Minibinder designs against a Pseudobutyrivibrio nicotinamidase-related amidase

Target sequence: MKILLVIDVQQRYLKNYKPDLVERVNNRIAEAIKKDIPVVYVRNTGRSGNDDNFDLAESLLIESDCVFKKRLPSAFSNADFEPFLNKMNVDTINVVGVDGRCCVSRTVMDALDRGYGVHLLMDAIEAHNDKFYYTELKTMEQNGAVAHMKLEKM

Starting binder: MTKEEKKAAKKILDAMESNISLYFMIEKEIGAEITLESVQEFVEENPDYKKYTTKELIPMFIEWMKRKNQ

Modelled complex:
Amino acid sequence: MKILLVIDVQQRYLKNYKPDLVERVNNRIAEAIKKDIPVVYVRNTGRSGNDDNFDLAESLLIESDCVFKKRLPSAFSNADFEPFLNKMNVDTINVVGVDGRCCVSRTVMDALDRGYGVHLLMDAIEAHNDKFYYTELKTMEQNGAVAHMKLEKM
Amino acid sequence: MTKEEKKAAKKILDAMESNISLYFMIEKEIGAEITLESVQEFVEENPDYKKYTTKELIPMFIEWMKRKNQ
């Protein structure tokens, strides 16, 4: 089974990325819905105990209540995440979100280490600087992730 | 702690948490999780905090945390 994993597309982070980030992520969510691919969300939590400032982006399409919270970069740091993937018989993870140099790369590397197929939907992934393309992306591809450029289908 | 000190601590924490890559890089450098309580302690121990911008206070906090963990 395939999923679309939406990483850290949270309202508070949008100012650090291009203004059309959520639109590009929503295009991939809409494609997933059309193809009956489950959409799963992950987001960071705050350290002050006030989680309200860490909501998913207001304009983000919310197509499921499958939202995993984390305090560390990788989605696999949430102890419920991998059991959920196993229960759904997931073997392939399509990835969108931020940051390519942080939570995206750490989640992807953990998924690859666990034997998941990983597809990076590059039109809907952003990083805080272009070193991403020469460092983390290279490492993910060398370890088996498949990068899909713009106009490629899921 | 005064009301102003609590507000300053929250402002410093919020600034660090507003950038995903910065926040997790800071925790890795410190070797510990950042808590609101740790930022509050920093502000209490540095009464001159009002002389500095939030951008200036972040590296001071990092160095303070590193010394505390020695």

All structures and effects reported here came from computational prediction, and none was measured.

Design 1. D14E/F24Y changed two binder residues: Asp14, in the first helix, formed a salt bridge with target Arg12, and Phe24, in the second, lay against target Asn44, Arg71, Leu72, Pro73, Cys102 and Cys103. Carrying both, the binder was predicted to be greatly impaired relative to the starting design, the first incumbent. No reliable complex emerged. The longer acid or the added hydroxyl may have fitted poorly, but their effects could not be separated.

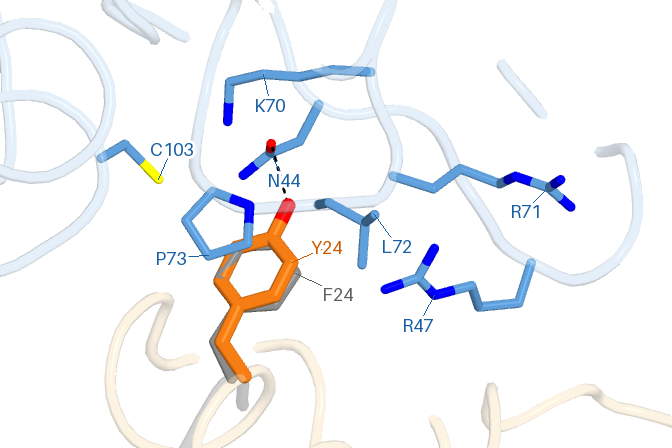
F24Y beside target Asn44, Arg71, Leu72, Pro73 and Cys103, with the old side chain gray, the new one orange and target residues blue. Only one of the repeated predictions is pictured each time, with dashes for its possible hydrogen bonds; the text follows the consensus of the predictions, so the two can differ.

Design 2. K28E reversed the charge of a second-helix lysine that had no consistent target contact. The variant's predicted affinity was about the same as the incumbent's, and the replacement was not kept. Glu28 did form a salt bridge with target Arg106, perhaps one too exposed to solvent to matter.

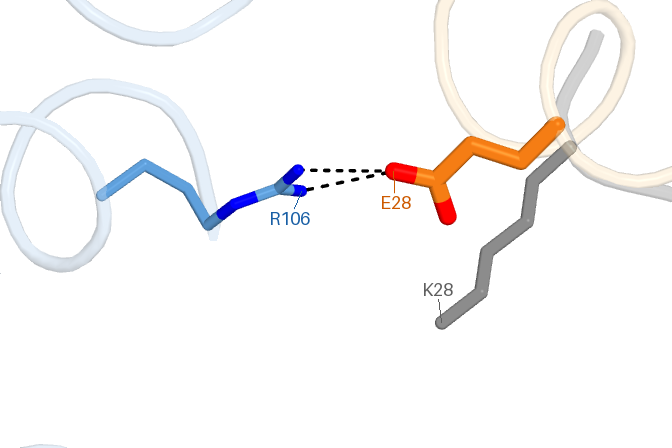
K28E with target Arg106.

Design 3. E33L replaced a binder loop glutamate that paired with target Arg47 and Arg71. Introducing it sharply decreased predicted affinity, leaving the binding mode uncertain. Leucine has no charge to offer two neighboring arginines, which probably explained the loss.

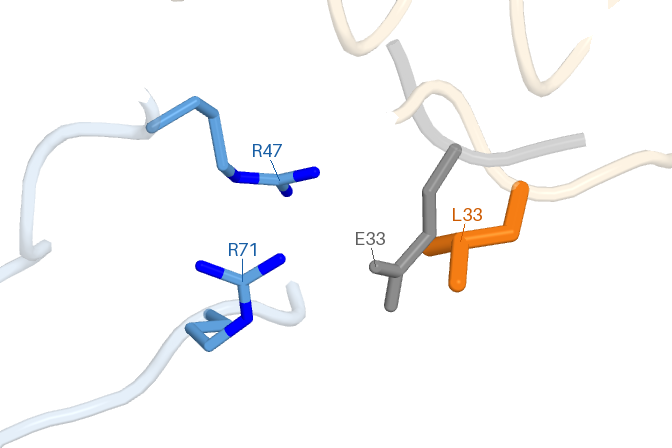
E33L overlaid on the incumbent's pose, with target Arg47 and Arg71.

Design 4. K10E put an acid in place of the binder's Lys10, a first-helix residue without a lasting target contact. The computed verdict was a loss. Glu10 made no regular contact either, so the contacts did not account for the result.

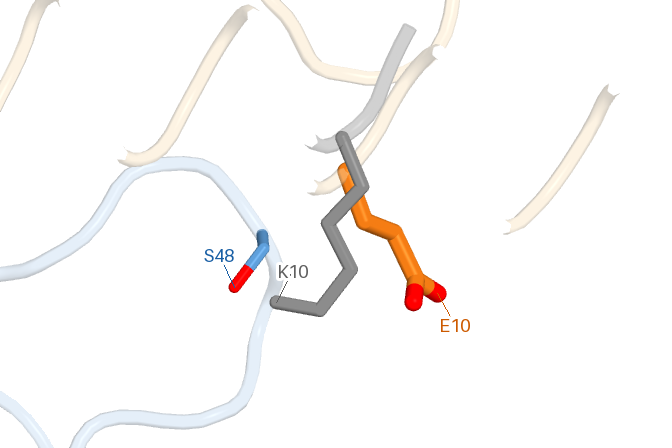
K10E with target Ser48.

Design 5. L13F/L36V altered Leu13 in the binder's first helix, which grazed target Ser48, and Leu36 in its third, which rested on that same serine. With this pair, the binder was impaired in modelled binding relative to the incumbent. Phe13 leaned on target Arg47, while Val36 lost touch with the target. Binder Ile20 also traded target Val98 and Cys102 for Asp8 and Cys103. This suggested a shift in seating, which either replacement could have caused.

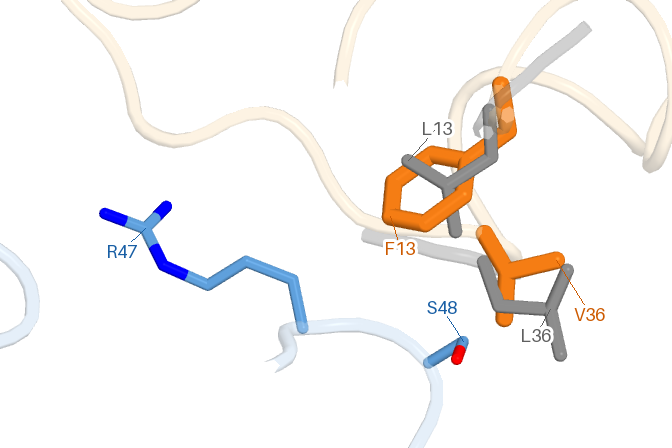
L13F/L36V with target Arg47 and Ser48.

Design 6. D14Q substituted a neutral amide for the binder aspartate that paired with target Arg12. The variant's expected affinity was far lower than the incumbent's, and it could not be placed dependably on the target. Glutamine is both uncharged and longer than aspartate, so the missing salt bridge, the extra length or both may have been responsible.

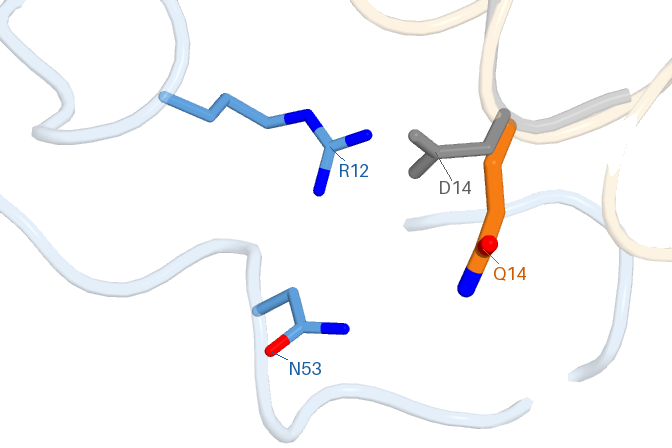
D14Q with target Arg12 and Asn53.

Design 7. E17W/I34T changed the binder's first-helix Glu17, which hydrogen-bonded to the backbone of target Arg47 and lay against Arg47 and Phe54, along with loop residue Ile34, which only brushed Arg47. Introducing the pair greatly decreased predicted affinity, and no credible pose remained. A bulky indole in place of a hydrogen-bonding carboxylate was a plausible cause, although Thr34 could have contributed.

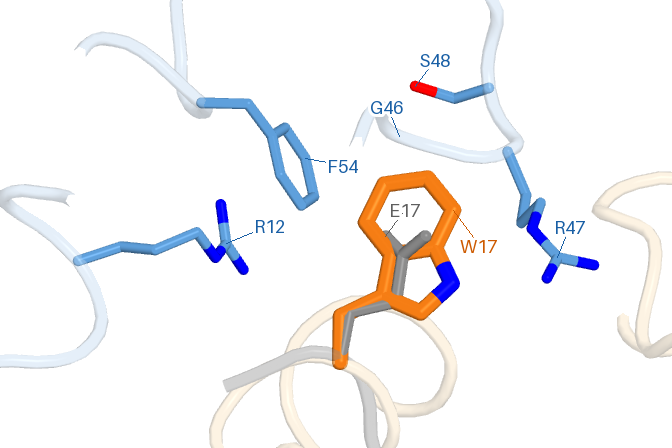
E17W overlaid on the incumbent's pose, with target Arg12, Arg47 and Phe54.

Design 8. E17L alone replaced the same binder glutamate, which sat between target Arg47 and Phe54. The predicted verdict was a large loss, with no well-defined complex. Leucine can pack against an aromatic ring but cannot accept a hydrogen bond through its side chain, so hydrophobic contact alone appeared insufficient here.

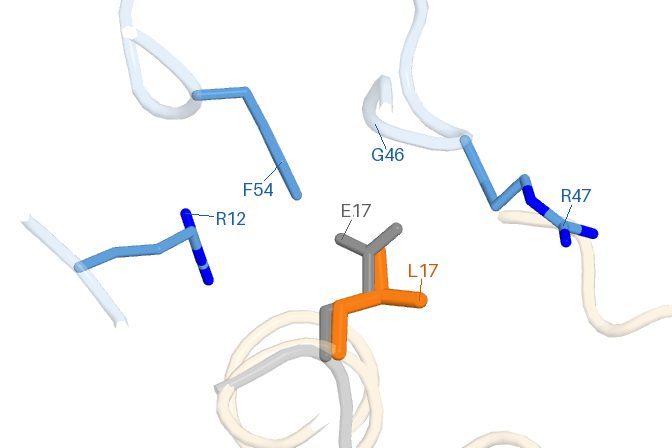
E17L overlaid on the incumbent's pose, with target Arg12, Arg47 and Phe54.

Design 9. E27Q neutralized a glutamate in the binder's second helix that formed a salt bridge with target Arg47. Carrying it, the binder was predicted to bind more weakly than the incumbent. Gln27 only skimmed target Arg47 and Arg71, and a new hydrogen bond from binder Asn19 to target His128 did not compensate. Since glutamine is nearly the same shape as glutamate, the charge was probably what mattered.

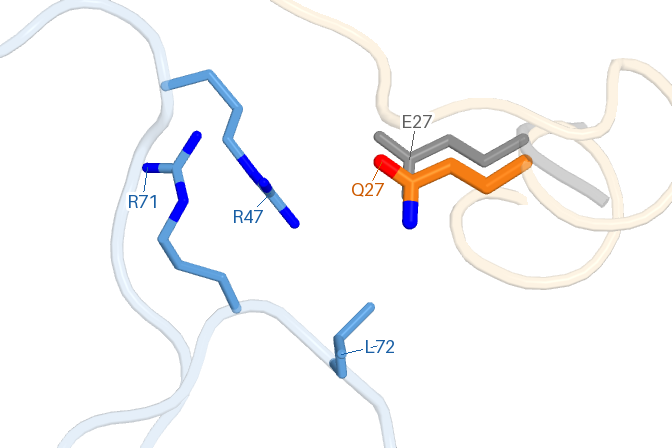
E27Q with target Arg47, Arg71 and Leu72.

Design 10. Y23H exchanged a second-helix tyrosine that lay against target Arg47 for histidine. The variant's predicted affinity was higher, and it became the incumbent. His23 kept the packing and added a hydrogen bond to Arg47, while binder Ile20 gained contact with target Asp99. The smaller ring, whose unprotonated nitrogen can accept a hydrogen bond, may have let the helix settle more snugly.

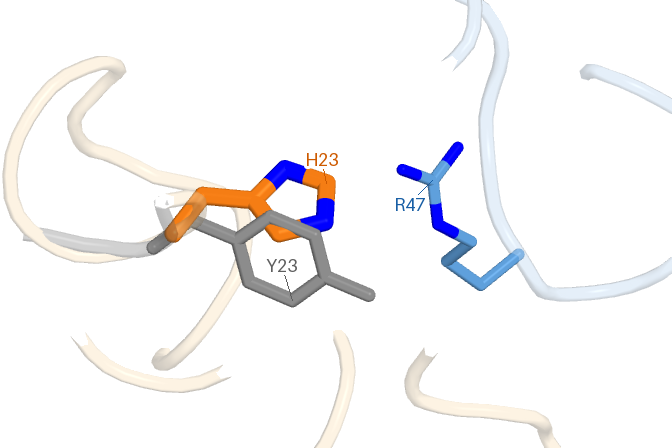
Y23H with target Arg47.

Design 11. I20A/E27Y changed two residues of the binder's second helix: Ile20, nestled among target Tyr13, Val98, Asp99 and Cys102, and Glu27, paired with target Arg47. Introducing them steeply decreased computed affinity, and the pose became unreliable. Alanine would leave much of the pocket empty and tyrosine would remove a charge pair, so either could have done the damage.

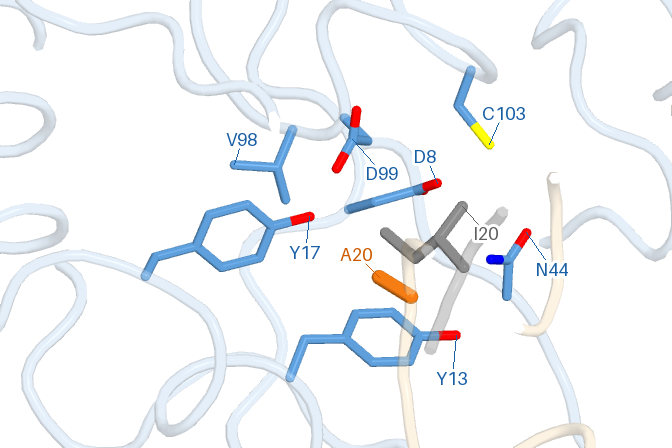
I20A with target Tyr13, Val98, Asp99 and Cys103.

Design 12. E33F/T35Q altered the binder loop at Glu33, which lay along target Arg47 and bridged both it and Arg71, and at Thr35, which had only marginal contact with Arg47. The modelled verdict was a large loss, without a trustworthy complex. Thr35's replacement was never tested alone, but the result matched design 3 and again suggested that a hydrophobic residue could not stand in for this acid.

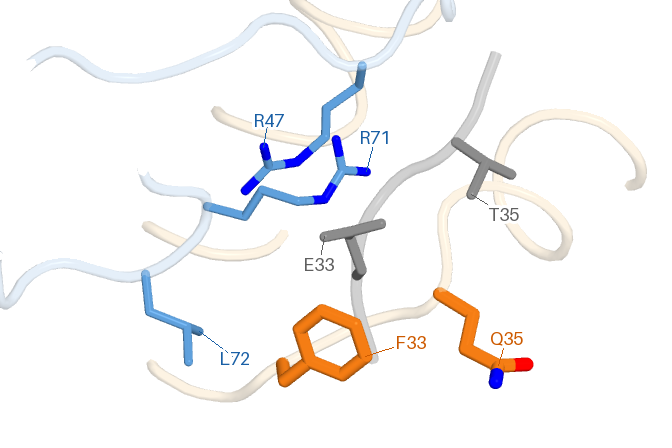
E33F/T35Q overlaid on the incumbent's pose, with target Arg47, Arg71 and Leu72.

Design 13. E17N put a short amide in place of the binder glutamate that contacted target Phe54 and the backbone of Arg47. With it, the binder was severely impaired in predicted binding relative to the incumbent, and its placement was unresolved. Polarity alone was apparently not enough. Taken with the leucine and tryptophan variants, this pointed to a need for glutamate's charge, its reach or both.

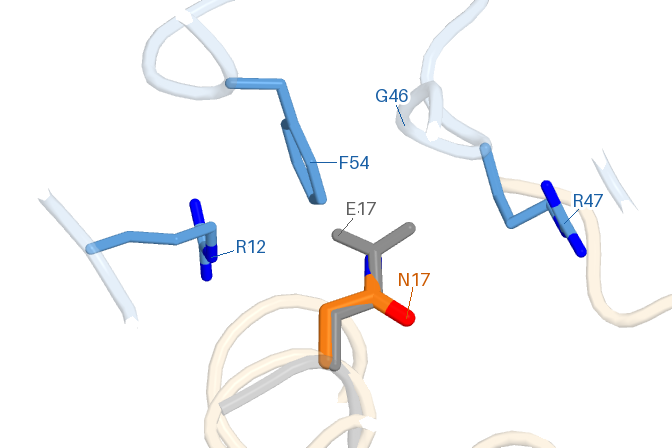
E17N overlaid on the incumbent's pose, with target Arg12, Arg47 and Phe54.

Design 14. F24L removed the binder ring enclosed by target Asn44, Arg71, Leu72, Pro73, Cys102 and Cys103. The variant's expected affinity was much lower than the incumbent's, and no convincing pose was found. Leucine is hydrophobic but smaller and not flat, so it probably filled the pocket poorly. Given that the tyrosine-containing design 1 also fared badly, the site may have been closely matched to phenylalanine.

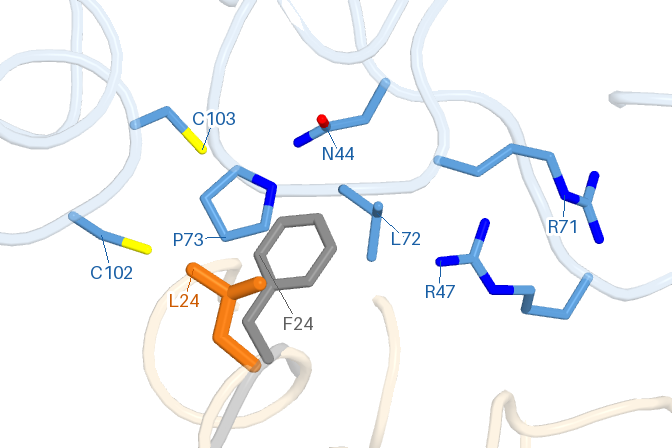
F24L overlaid on the incumbent's pose, with target Asn44, Arg71, Leu72, Pro73, Cys102 and Cys103.

Design 15. S18D replaced the serine at the end of the binder's first helix, which made a backbone hydrogen bond to target Asn16. Introducing it increased predicted affinity, and this variant, which retained His23, became the incumbent. Asp18 preserved the backbone bond, packed against target Lys15 and formed salt bridges with Arg12 and Lys15. The gain probably came from supplying an acid to two basic residues without giving up the existing contact.

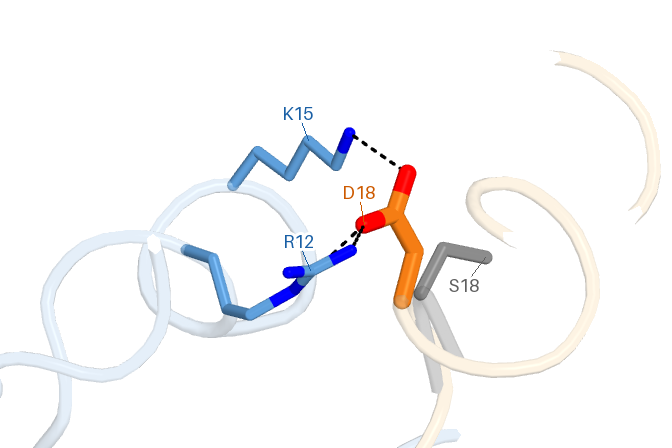
S18D with target Arg12 and Lys15.

Design 16. N19R/S21Q changed the binder's loop residue Asn19, then hydrogen-bonded to target His128, and second-helix Ser21, then in faint contact with target Asp99 and Cys102. The computed verdict was a gain, and both replacements joined the incumbent. Arg19 rested against His128, while Gln21 hydrogen-bonded to target Arg101 and packed on Cys102. Binder Glu17 stopped packing against target Arg47. Longer side chains may have covered this surface better, though neither could be credited individually.

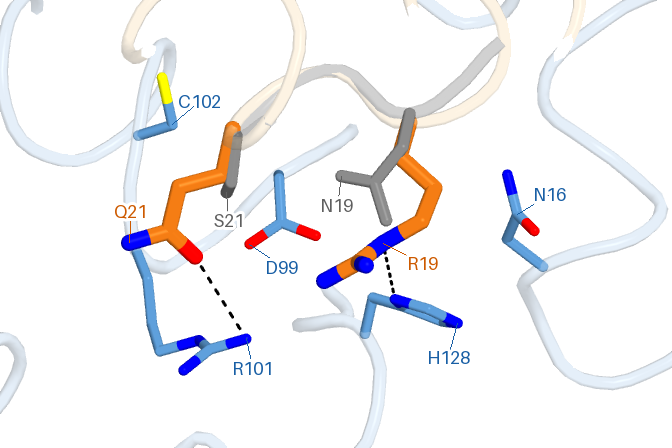
N19R/S21Q with target Asp99, Arg101, Cys102 and His128.

Design 17. E27R reversed the charge of the binder glutamate paired with target Arg47. Carrying it, the binder was predicted to be far weaker than the incumbent, with no settled binding mode. An arginine facing target Arg47 and Arg71 would probably be repelled, consistent with a heavier penalty than neutral glutamine incurred in design 9.

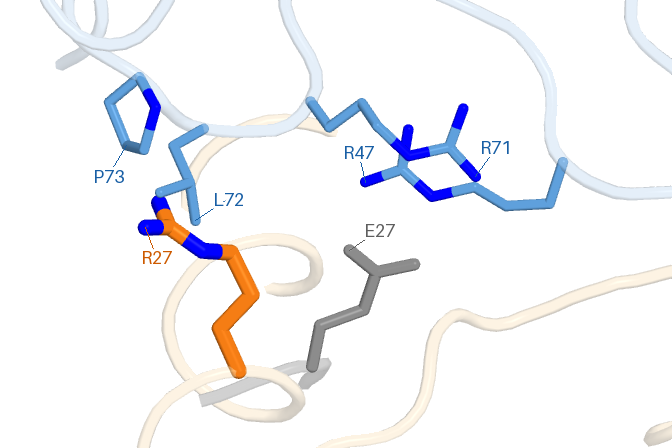
E27R overlaid on the incumbent's pose, with target Arg47, Arg71, Leu72 and Pro73.

Design 18. L13F enlarged the binder's Leu13, which by then lay against target Asn50. The variant's predicted affinity was far lower than the incumbent's, and the complex could not be modelled with confidence. The ring may have crowded the target loop. Phe13 had been accommodated in design 5, at a smaller cost, so the severity seemed to depend on the rest of the binder.

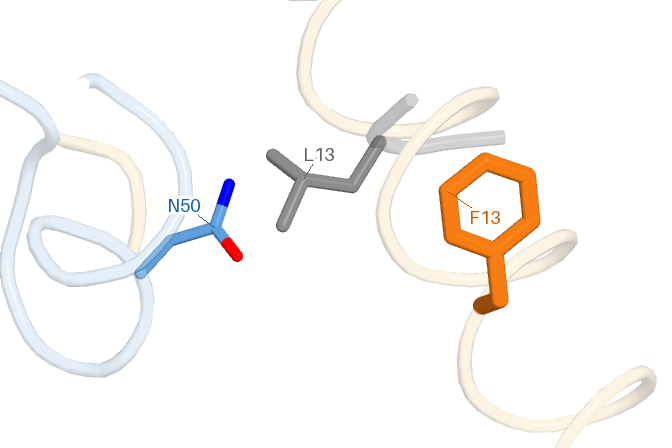
L13F overlaid on the incumbent's pose, with target Asn50.

The best binder overall was design 16, carrying S18D/N19R/S21Q/Y23H. It had a confidently modelled interface and was predicted to bind far better than the starting design.

Final binder: MTKEEKKAAKKILDAMEDRIQLHFMIEKEIGAEITLESVQEFVEENPDYKKYTTKELIPMFIEWMKRKNQ

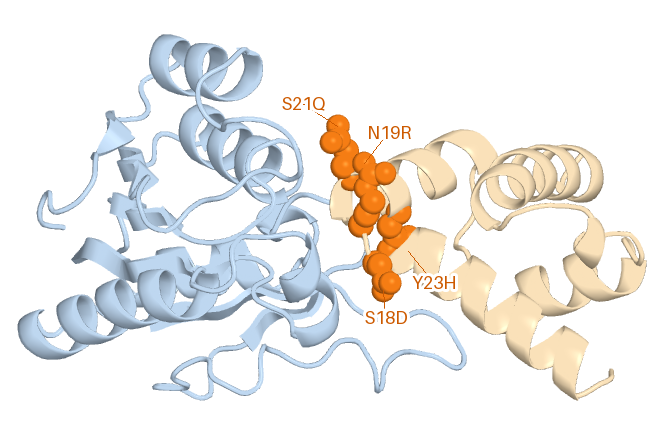
The whole final complex, with the target pale blue, the binder pale orange and the side chains that differ from the start as orange spheres.

The predictions favored a binder with a hydrophobic center flanked by acids. At the center, binder Phe24 filled the site formed by target Asn44, Arg71, Leu72, Pro73 and Cys103, and Ile20 sat among target Tyr13, Val98, Asp99 and Cys102. On one flank, binder Asp14, Glu17 and Asp18 all paired with target Arg12 in the final model, with Asp18 also engaging Lys15 and Glu17 contacting Asn50 and Phe54. On the other, binder Glu27 and Glu33 paired with target Arg47, and Glu33 with Arg71 as well.

Around these, the predictions preferred histidine to tyrosine at binder position 23, although it finally lay against target Phe54 and its hydrogen bond to Arg47 did not persist. They also favored Arg19 and Gln21 as a pair, reaching target His128, Arg101 and Cys102. They argued against removing the negative charge at binder positions 14, 17, 27 or 33, shrinking Phe24, enlarging Leu13 or making Lys10 acidic, and, less certainly, against shrinking Ile20. A new salt bridge was not automatically useful, since the one to target Arg106 brought no predicted benefit.